# Designing a minibinder for a response regulatory domain

The target is a response regulatory domain-containing protein from the Bacteroidota/Chlorobiota group.

Target sequence: MKMKNILFYSPDLSFCASVLMYFEKKYAVTTTNDFHQIEVFLKNSEFDMLILDSQPNEKIEQLICNIRPIPIIMTYVFTRNILTLESQIRSHVNAILYKPFDFEEMSGKIDILMAN

Starting binder: SQARRERWMDLVLITVALIVSGAAPDASEEELDELIAELDSDLLQAALSLFLENPEVFDGDMEEIVEAVNQALAKRGVRITKEQLQAAEDAYN

Predicted structure:
């Protein structure tokens, strides 16, 4: 069975490197720290999951509304000022991981969504 | 309305954070943001899941909101009272 492909976006290069290293033997992970590359990657390759490490904002909402239906996980710090966006984000993504979390929590969430 | 639901969810998060931290209801908005960000992730998820999965709870009165929140948070050992939720409304509304 072919290894599942994950696209991981984060503006934090250290986080990108850590994700790549942690999952290197379990998933085929492609990382980018460039928001505009997300759609380029999705158009040029088949991914089984998208992970978006970003606070919610209008650009993220527009992205998740317009991409094809693959599992999406978002990771961010919960703040009270994003509560108005939470229901809209939740309607377009499959899971949210509120920081701080460890890689075991991330791996468990990925495994659950990939099993479906 | 969605605005009302969001307002009451915000007050619930404040109330939970004050109880967990032991802080008085005179914390600044910045302090509240810090206290909420420090909540255990499972506790935060349980509270937010109530809002997202059963948002109509927040159309009810304080007693109804308190009951639903306490049911959602029972396994995490957190319980709020109407008086605590009222105090948060008075302090931060």
């Amino acid at each position: 069975m072919k290894m599942k492909n994950i696209l991981f976006y984060s503006p934090d290069l250290s986080f990108c490197a850590s994700v790549l290293m942690y999952f290197e033997k379990k998933y085929a992970v492609t990382t980018t720290n460039d928001f505009h590359q997300i759609e380029v990657f999705l158009k040029n390759s088949e991914f089984d999951m998208l992970i978006l490490d970003s606070q919610p904002n209008e650009k993220i909402e527009q992205l998740i509304c317009n991409i094809r239906p693959i599992p999406i996980i978002m990771t961010y710090v919960f703040t009270r000022n994003i509560l108005t966006l939470e229901s809209q984000i939740r309607s377009h993504v499959n899971a949210i991981l509120y920081k701080p979390f460890d890689f075991e929590e991330m791996s468990g969430k990925i495994d659950i969504l990939m099993a479906n | 309305s969605q605005a009302r639901r969001e307002r009451w969810m915000d007050l619930v998060l404040i109330t939970v954070a004050l109880i967990v931290s032991g802080a008085a209801p005179d914390a600044s908005e910045e302090e509240l943001d810090e206290l909420i960000a420090e909540l255990d992730s499972d506790l935060l998820q349980a509270a937010l899941s109530l809002f997202l999965e059963n948002p109509e709870v927040f159309d009810g009165d304080m007693e109804e909101i308190v009951e639903a929140v306490n049911q959602a948070l029972a396994k995490r050992g957190v319980r709020i009272t109407k008086e605590q939720l009222q105090a948060a409304e008075d302090a931060y509304n």

All structures and outcomes here are computed predictions, not measurements.

## Variant 1

Q: What does Gln45→Met/Leu48→Trp do in the binder's helix 3?

A: Predicted binding is weaker, so the starting design remains the parent. Both side chains become more hydrophobic or bulkier, but neither design docks reliably, so contacts cannot explain the result.

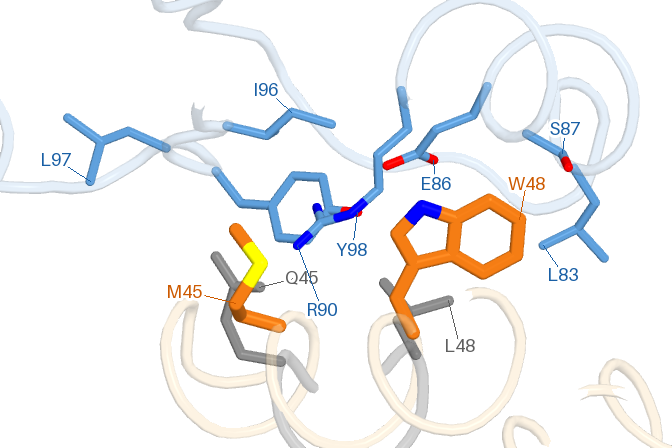
Gln45→Met/Leu48→Trp near target Arg90 and Tyr98, with old side chains gray, new ones orange and target residues blue. The close-ups each come from a single predicted structure, whose polar contacts are dashed; only those that persist from model to model count as bonds in the text.

## Variant 2

Q: How does the charge reversal Glu29→Arg fare in helix 2?

A: It is expected to hurt and is dropped. Placement is uncertain before and after, so charge repulsion is only a possible explanation.

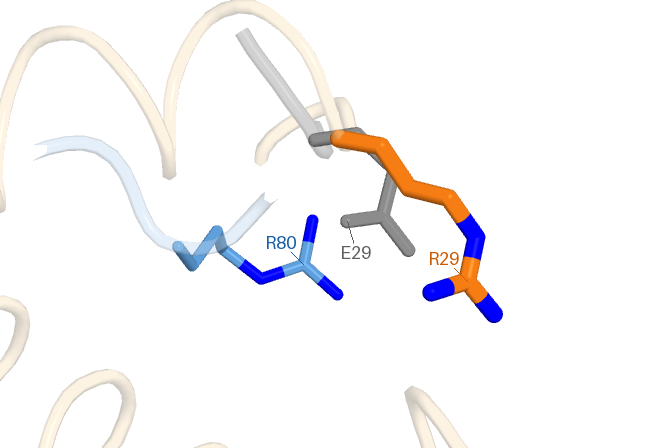
Glu29→Arg near target Arg80.

## Variant 3

Q: What follows from Asp10→Ser/Gln45→Asn, in helices 1 and 3?

A: Predicted binding is stronger, and this becomes the parent. A defined interface emerges: Ser10 hydrogen-bonds to target Arg80, while Asn45 hydrogen-bonds to target Arg90 and rests against target Tyr98. Short polar side chains seem to fit both sites, though neither mutation is tested alone.

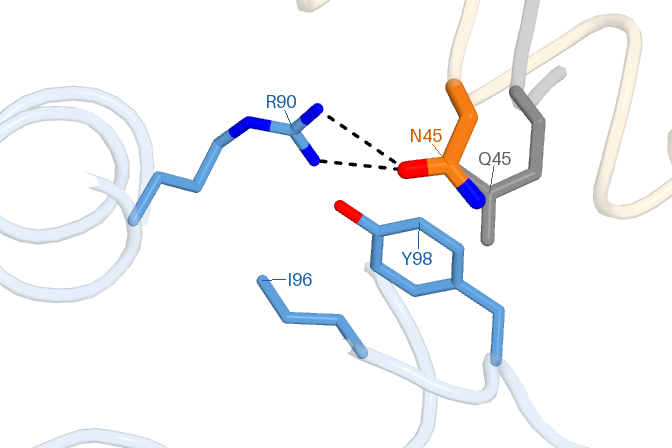
Gln45→Asn with target Arg90, Ile96 and Tyr98.

## Variant 4

Q: What about Ile36→Leu/Leu48→Tyr/Leu52→Arg, across helices 2 and 3?

A: The trio is predicted to weaken binding greatly and is discarded. In the parent, Ile36 lies against target Phe78 and Arg80, Leu48 against target Phe78 and Tyr98, and Leu52 against target Ser87 and Arg90. Reliable docking disappears, perhaps because the hydrophobic packing is reshaped or Arg52 repels target Arg90.

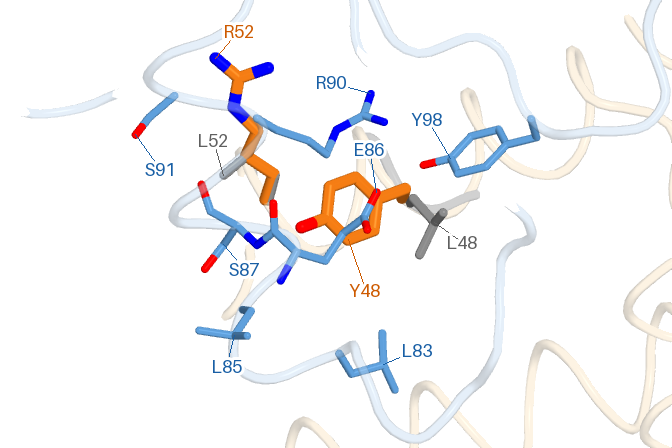
Leu48→Tyr/Leu52→Arg overlaid on the parent's pose, near target Ser87, Arg90 and Tyr98.

## Variant 5

Q: How does adding charges to helices 1 and 3 with Ser10→Lys/Ser41→Asp turn out?

A: Predicted binding is much weaker, and the parent stays. Ser10 hydrogen-bonds to target Arg80 and Ser41 grazes target Tyr98, whereas the variant has no dependable placement. Lysine may repel the arginine, and aspartate may fit poorly beside the ring.

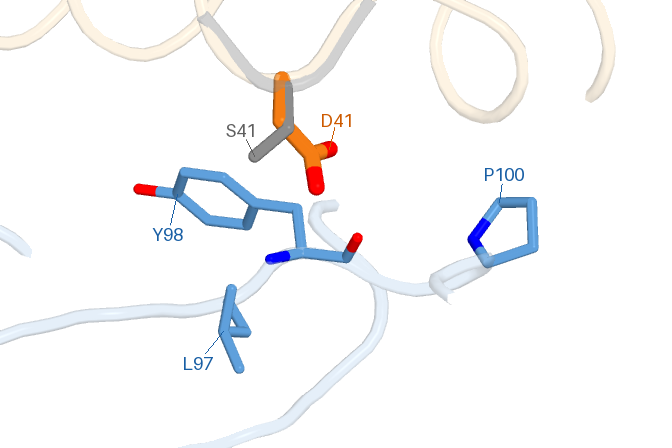
Ser41→Asp overlaid on the parent's pose, near target Leu97, Tyr98 and Pro100.

## Variant 6

Q: Met9→Phe/Asp33→Glu/Ser49→Thr alters helices 1, 2 and 3. What happens?

A: It is expected to help and is carried forward. Residue 9 still meets target Leu83, and residue 49 still hydrogen-bonds to target Arg90. The longer Glu33 keeps the salt bridge to target Arg80, adding a bond to its backbone and contact with target Thr79. Binder Glu6 loses its hydrogen bond to target Thr84. No single mutation can be credited.

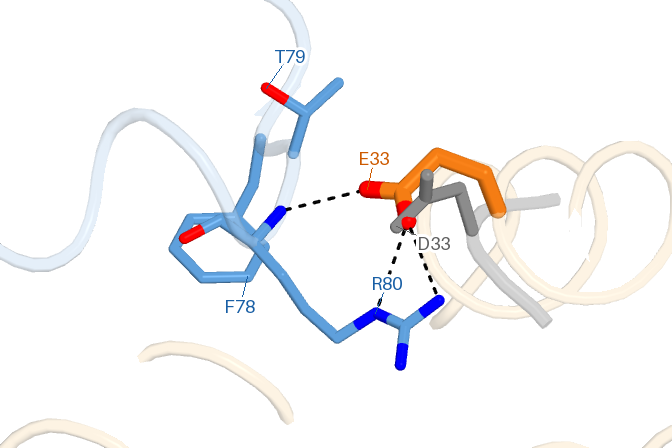
Asp33→Glu with target Phe78, Thr79 and Arg80.

## Variant 7

Q: What does Ile36→Trp/Glu38→Gln do in helix 2?

A: It is predicted to weaken binding sharply and is dropped. The parent's Ile36 sits against target Phe78 and Arg80, while its Glu38 only brushes target Pro100. Docking becomes uncertain, plausibly because tryptophan is too large for the site.

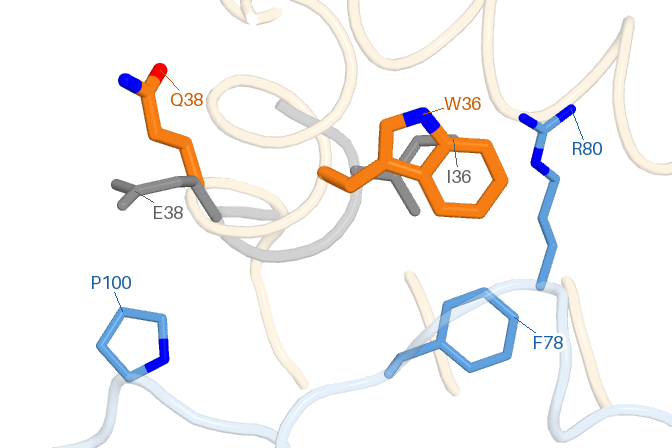
Ile36→Trp/Glu38→Gln with target Phe78, Arg80 and Pro100.

## Variant 8

Q: How does Phe9→Val/Glu33→Asn/Ser41→Thr fare, across helices 1 to 3?

A: Predicted binding is far weaker, so the parent stands. No trustworthy pose remains. Valine may fall short of target Leu83, neutral asparagine cannot keep the salt bridge to target Arg80, and threonine's methyl could disturb Ser41's hydrogen bond to the target Tyr98 backbone.

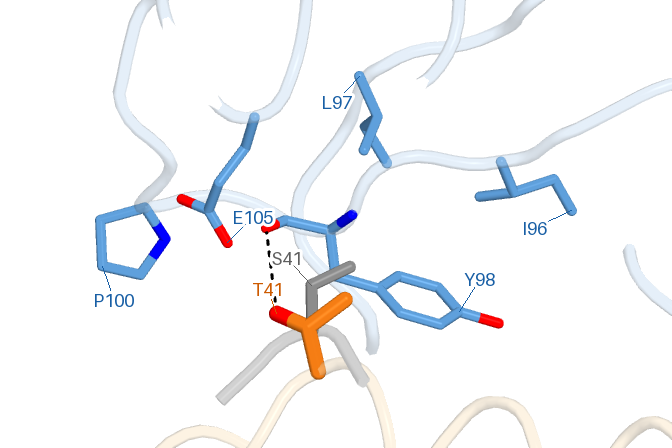
Ser41→Thr near target Leu97, Tyr98 and Pro100.

## Variant 9

Q: What comes of Leu52→Ala in helix 3?

A: The mutation is predicted to strengthen binding and joins the parent. Leucine rests against target Glu86 and Arg90, while alanine only skims that arginine. Elsewhere, binder Glu6 regains its bond to target Thr84, and binder Glu33 adds packing against target Arg80. Less bulk may let the binder settle better.

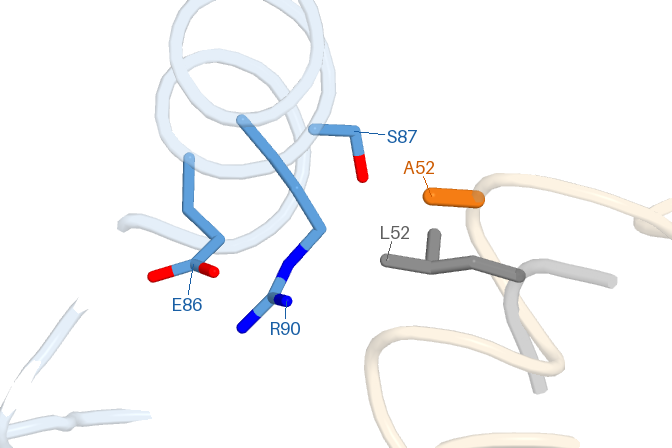
Leu52→Ala with target Glu86, Ser87 and Arg90.

## Variant 10

Q: What is the effect of Glu33→His in helix 2?

A: It is expected to hurt badly and is discarded. Glutamate contacts target Thr79 and engages both the charge and the backbone of target Arg80. With largely neutral histidine, docking is unresolved, suggesting that this site needs an acid.

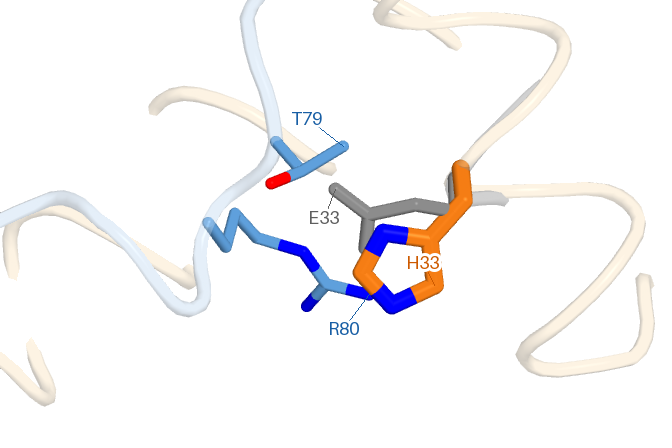
Glu33→His overlaid on the parent's pose, near target Thr79 and Arg80.

## Variant 11

Q: And Ser10→Lys/Glu29→Phe, in helices 1 and 2?

A: Predicted binding is much weaker, leaving the parent unchanged. Both original residues engage target Arg80, Ser10 by a hydrogen bond and Glu29 by a salt bridge. The variant cannot be placed reliably, perhaps because it removes an acid and adds a positive charge beside that arginine.

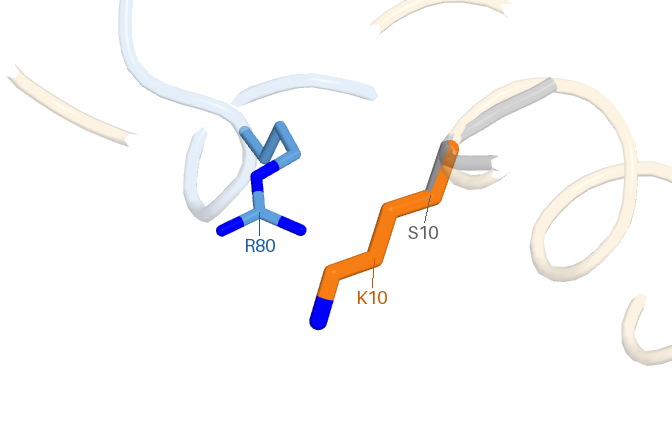
Ser10→Lys overlaid on the parent's pose, near target Arg80.

## Variant 12

Q: What does Glu6→Tyr/Ser41→Ala/Phe51→Met do in helices 1 and 3?

A: The set is predicted to weaken binding severely and is dropped. In the parent, Glu6 and Phe51 contact target Leu83, Glu6 hydrogen-bonds to target Thr84, and Ser41 bonds to the target Tyr98 backbone. Docking becomes uncertain. Losing the serine hydroxyl may matter, but the effects are not separated.

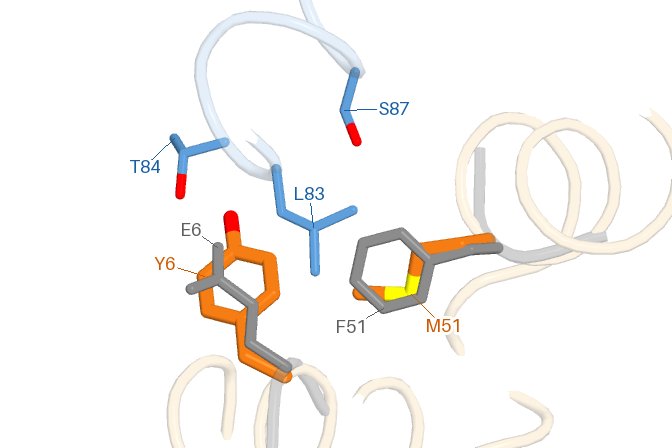
Glu6→Tyr/Phe51→Met overlaid on the parent's pose, near target Leu83, Thr84 and Ser87.

## Variant 13

Q: Phe9→Met/Glu33→Asp returns two positions in helices 1 and 2 to their starting residues. What follows?

A: Predicted binding is stronger, making this the parent. Methionine keeps the contact with target Leu83. Aspartate keeps the salt bridge to target Arg80 but gives up glutamate's packing and backbone bond, so the contacts do not explain the gain.

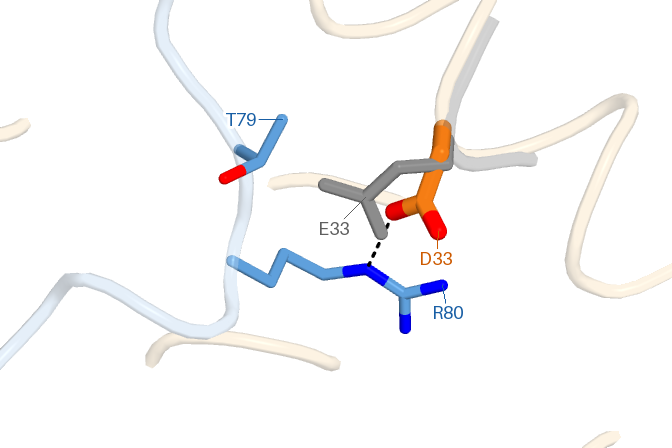
Glu33→Asp with target Thr79 and Arg80.

## Variant 14

Q: How does Ser41→Pro/Ala52→Ser fare in helix 3?

A: The pair is expected to hurt and is not kept. Proline, unable to donate a hydrogen bond, loses the link to the target Tyr98 backbone and scarcely reaches that residue. Residue 52 trades target Ser87 for target Arg90. Binder Asp42 loses its salt bridge to target Lys109, and binder Asn45 its bond to the target Ile96 backbone, suggesting a local shift.

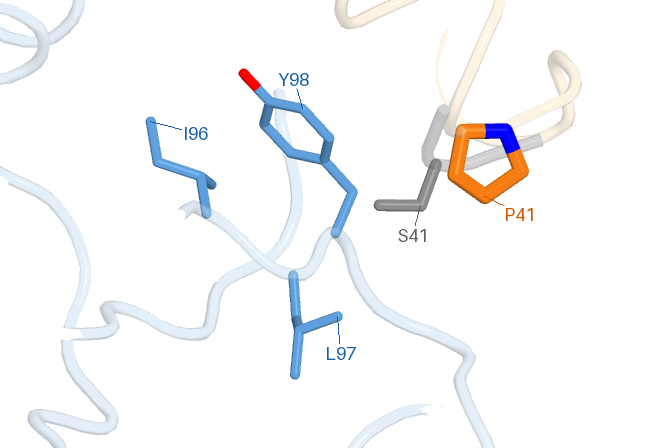
Ser41→Pro with target Ile96, Leu97 and Tyr98.

## Variant 15

Q: What about Phe51→Tyr/Ala52→Glu, also in helix 3?

A: Predicted binding is about the same, so the parent stays. Tyr51 retains target Leu83 and adds target Ser87. Glu52 leaves that serine for packing and a salt bridge with target Arg90, which binder Leu48 now also contacts. The cost of shedding water from these polar groups may offset the new contacts.

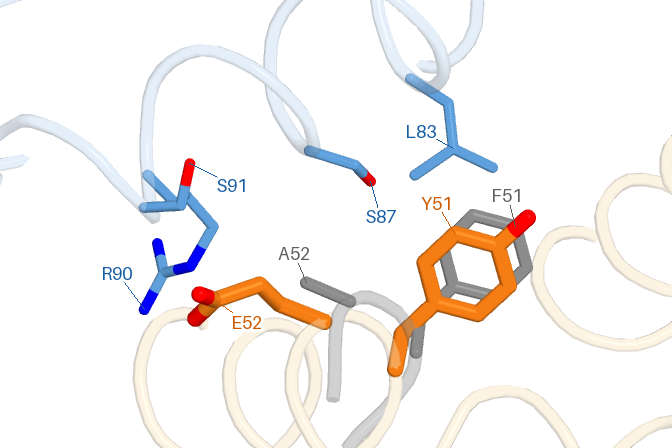
Phe51→Tyr/Ala52→Glu with target Leu83, Ser87 and Arg90.

## Variant 16

Q: What results from Met9→Glu/Asp33→Glu, in helices 1 and 2?

A: It is predicted to weaken binding and is dropped. Glu33 recovers its extra contacts with target Thr79 and Arg80, but residue 9 now only grazes target Leu83, and binder Glu6 stops packing there. A carboxylate probably suits that leucine less well than methionine does, though Glu33 may also contribute.

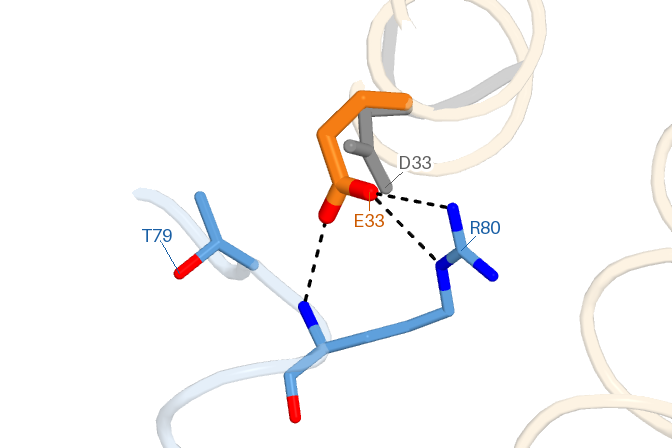
Asp33→Glu with target Thr79 and Arg80.

## Variant 17

Q: What does Glu6→Val do in helix 1?

A: Predicted binding is essentially unchanged, and the parent is retained. Glutamate lies against target Leu83 and hydrogen-bonds to target Thr84, whereas valine merely brushes both. Binder Gln2 picks up a bond to that threonine, which may compensate.

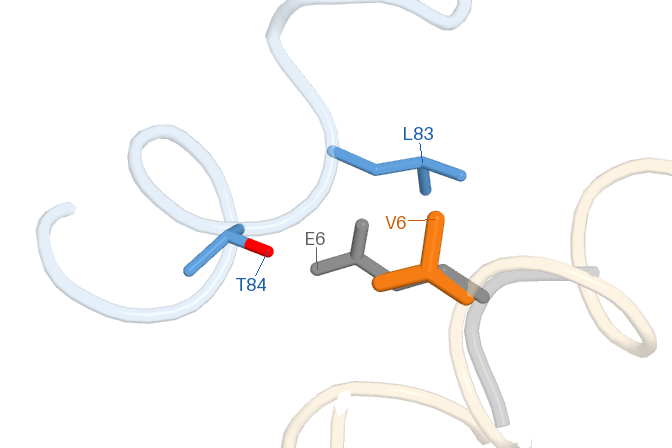
Glu6→Val with target Leu83 and Thr84.

## What the predictions favor

The best design is variant 13, with far stronger predicted binding than the start. It carries Asp10→Ser/Gln45→Asn/Ser49→Thr/Leu52→Ala.

Final binder: SQARRERWMSLVLITVALIVSGAAPDASEEELDELIAELDSDLLNAALTLFAENPEVFDGDMEEIVEAVNQALAKRGVRITKEQLQAAEDAYN

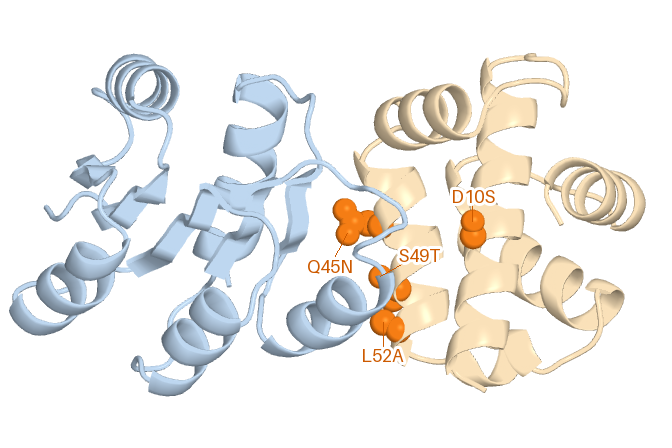
The final complex, with the target pale blue, the binder pale orange and side chains that differ from the start as orange spheres.

The predictions favor surrounding target Arg80 with acids at binder positions 29 and 33 and a small hydrogen-bonding residue at 10. Binder Leu13, Ile36, Leu44 and Leu48 provide aliphatic cover for target Phe78, the last two also meeting target Tyr98. Hydrophobic residues at binder positions 9 and 51 cover target Leu83.

Along helix 3, they favor short polar side chains: Ser41 and Asn45 for the target backbone, Asn45 and Thr49 for target Arg90, and Asp42 for target Lys109. Alanine is preferred to leucine at binder position 52, while position 6 tolerates valine.

They disfavor losing the acid at binder position 33. Judging only from combined mutations, they also disfavor lysine at 10, glutamate at 9, large aromatics at 36 or 48, and replacing Ser41. Extra contacts alone do not ensure stronger predicted binding.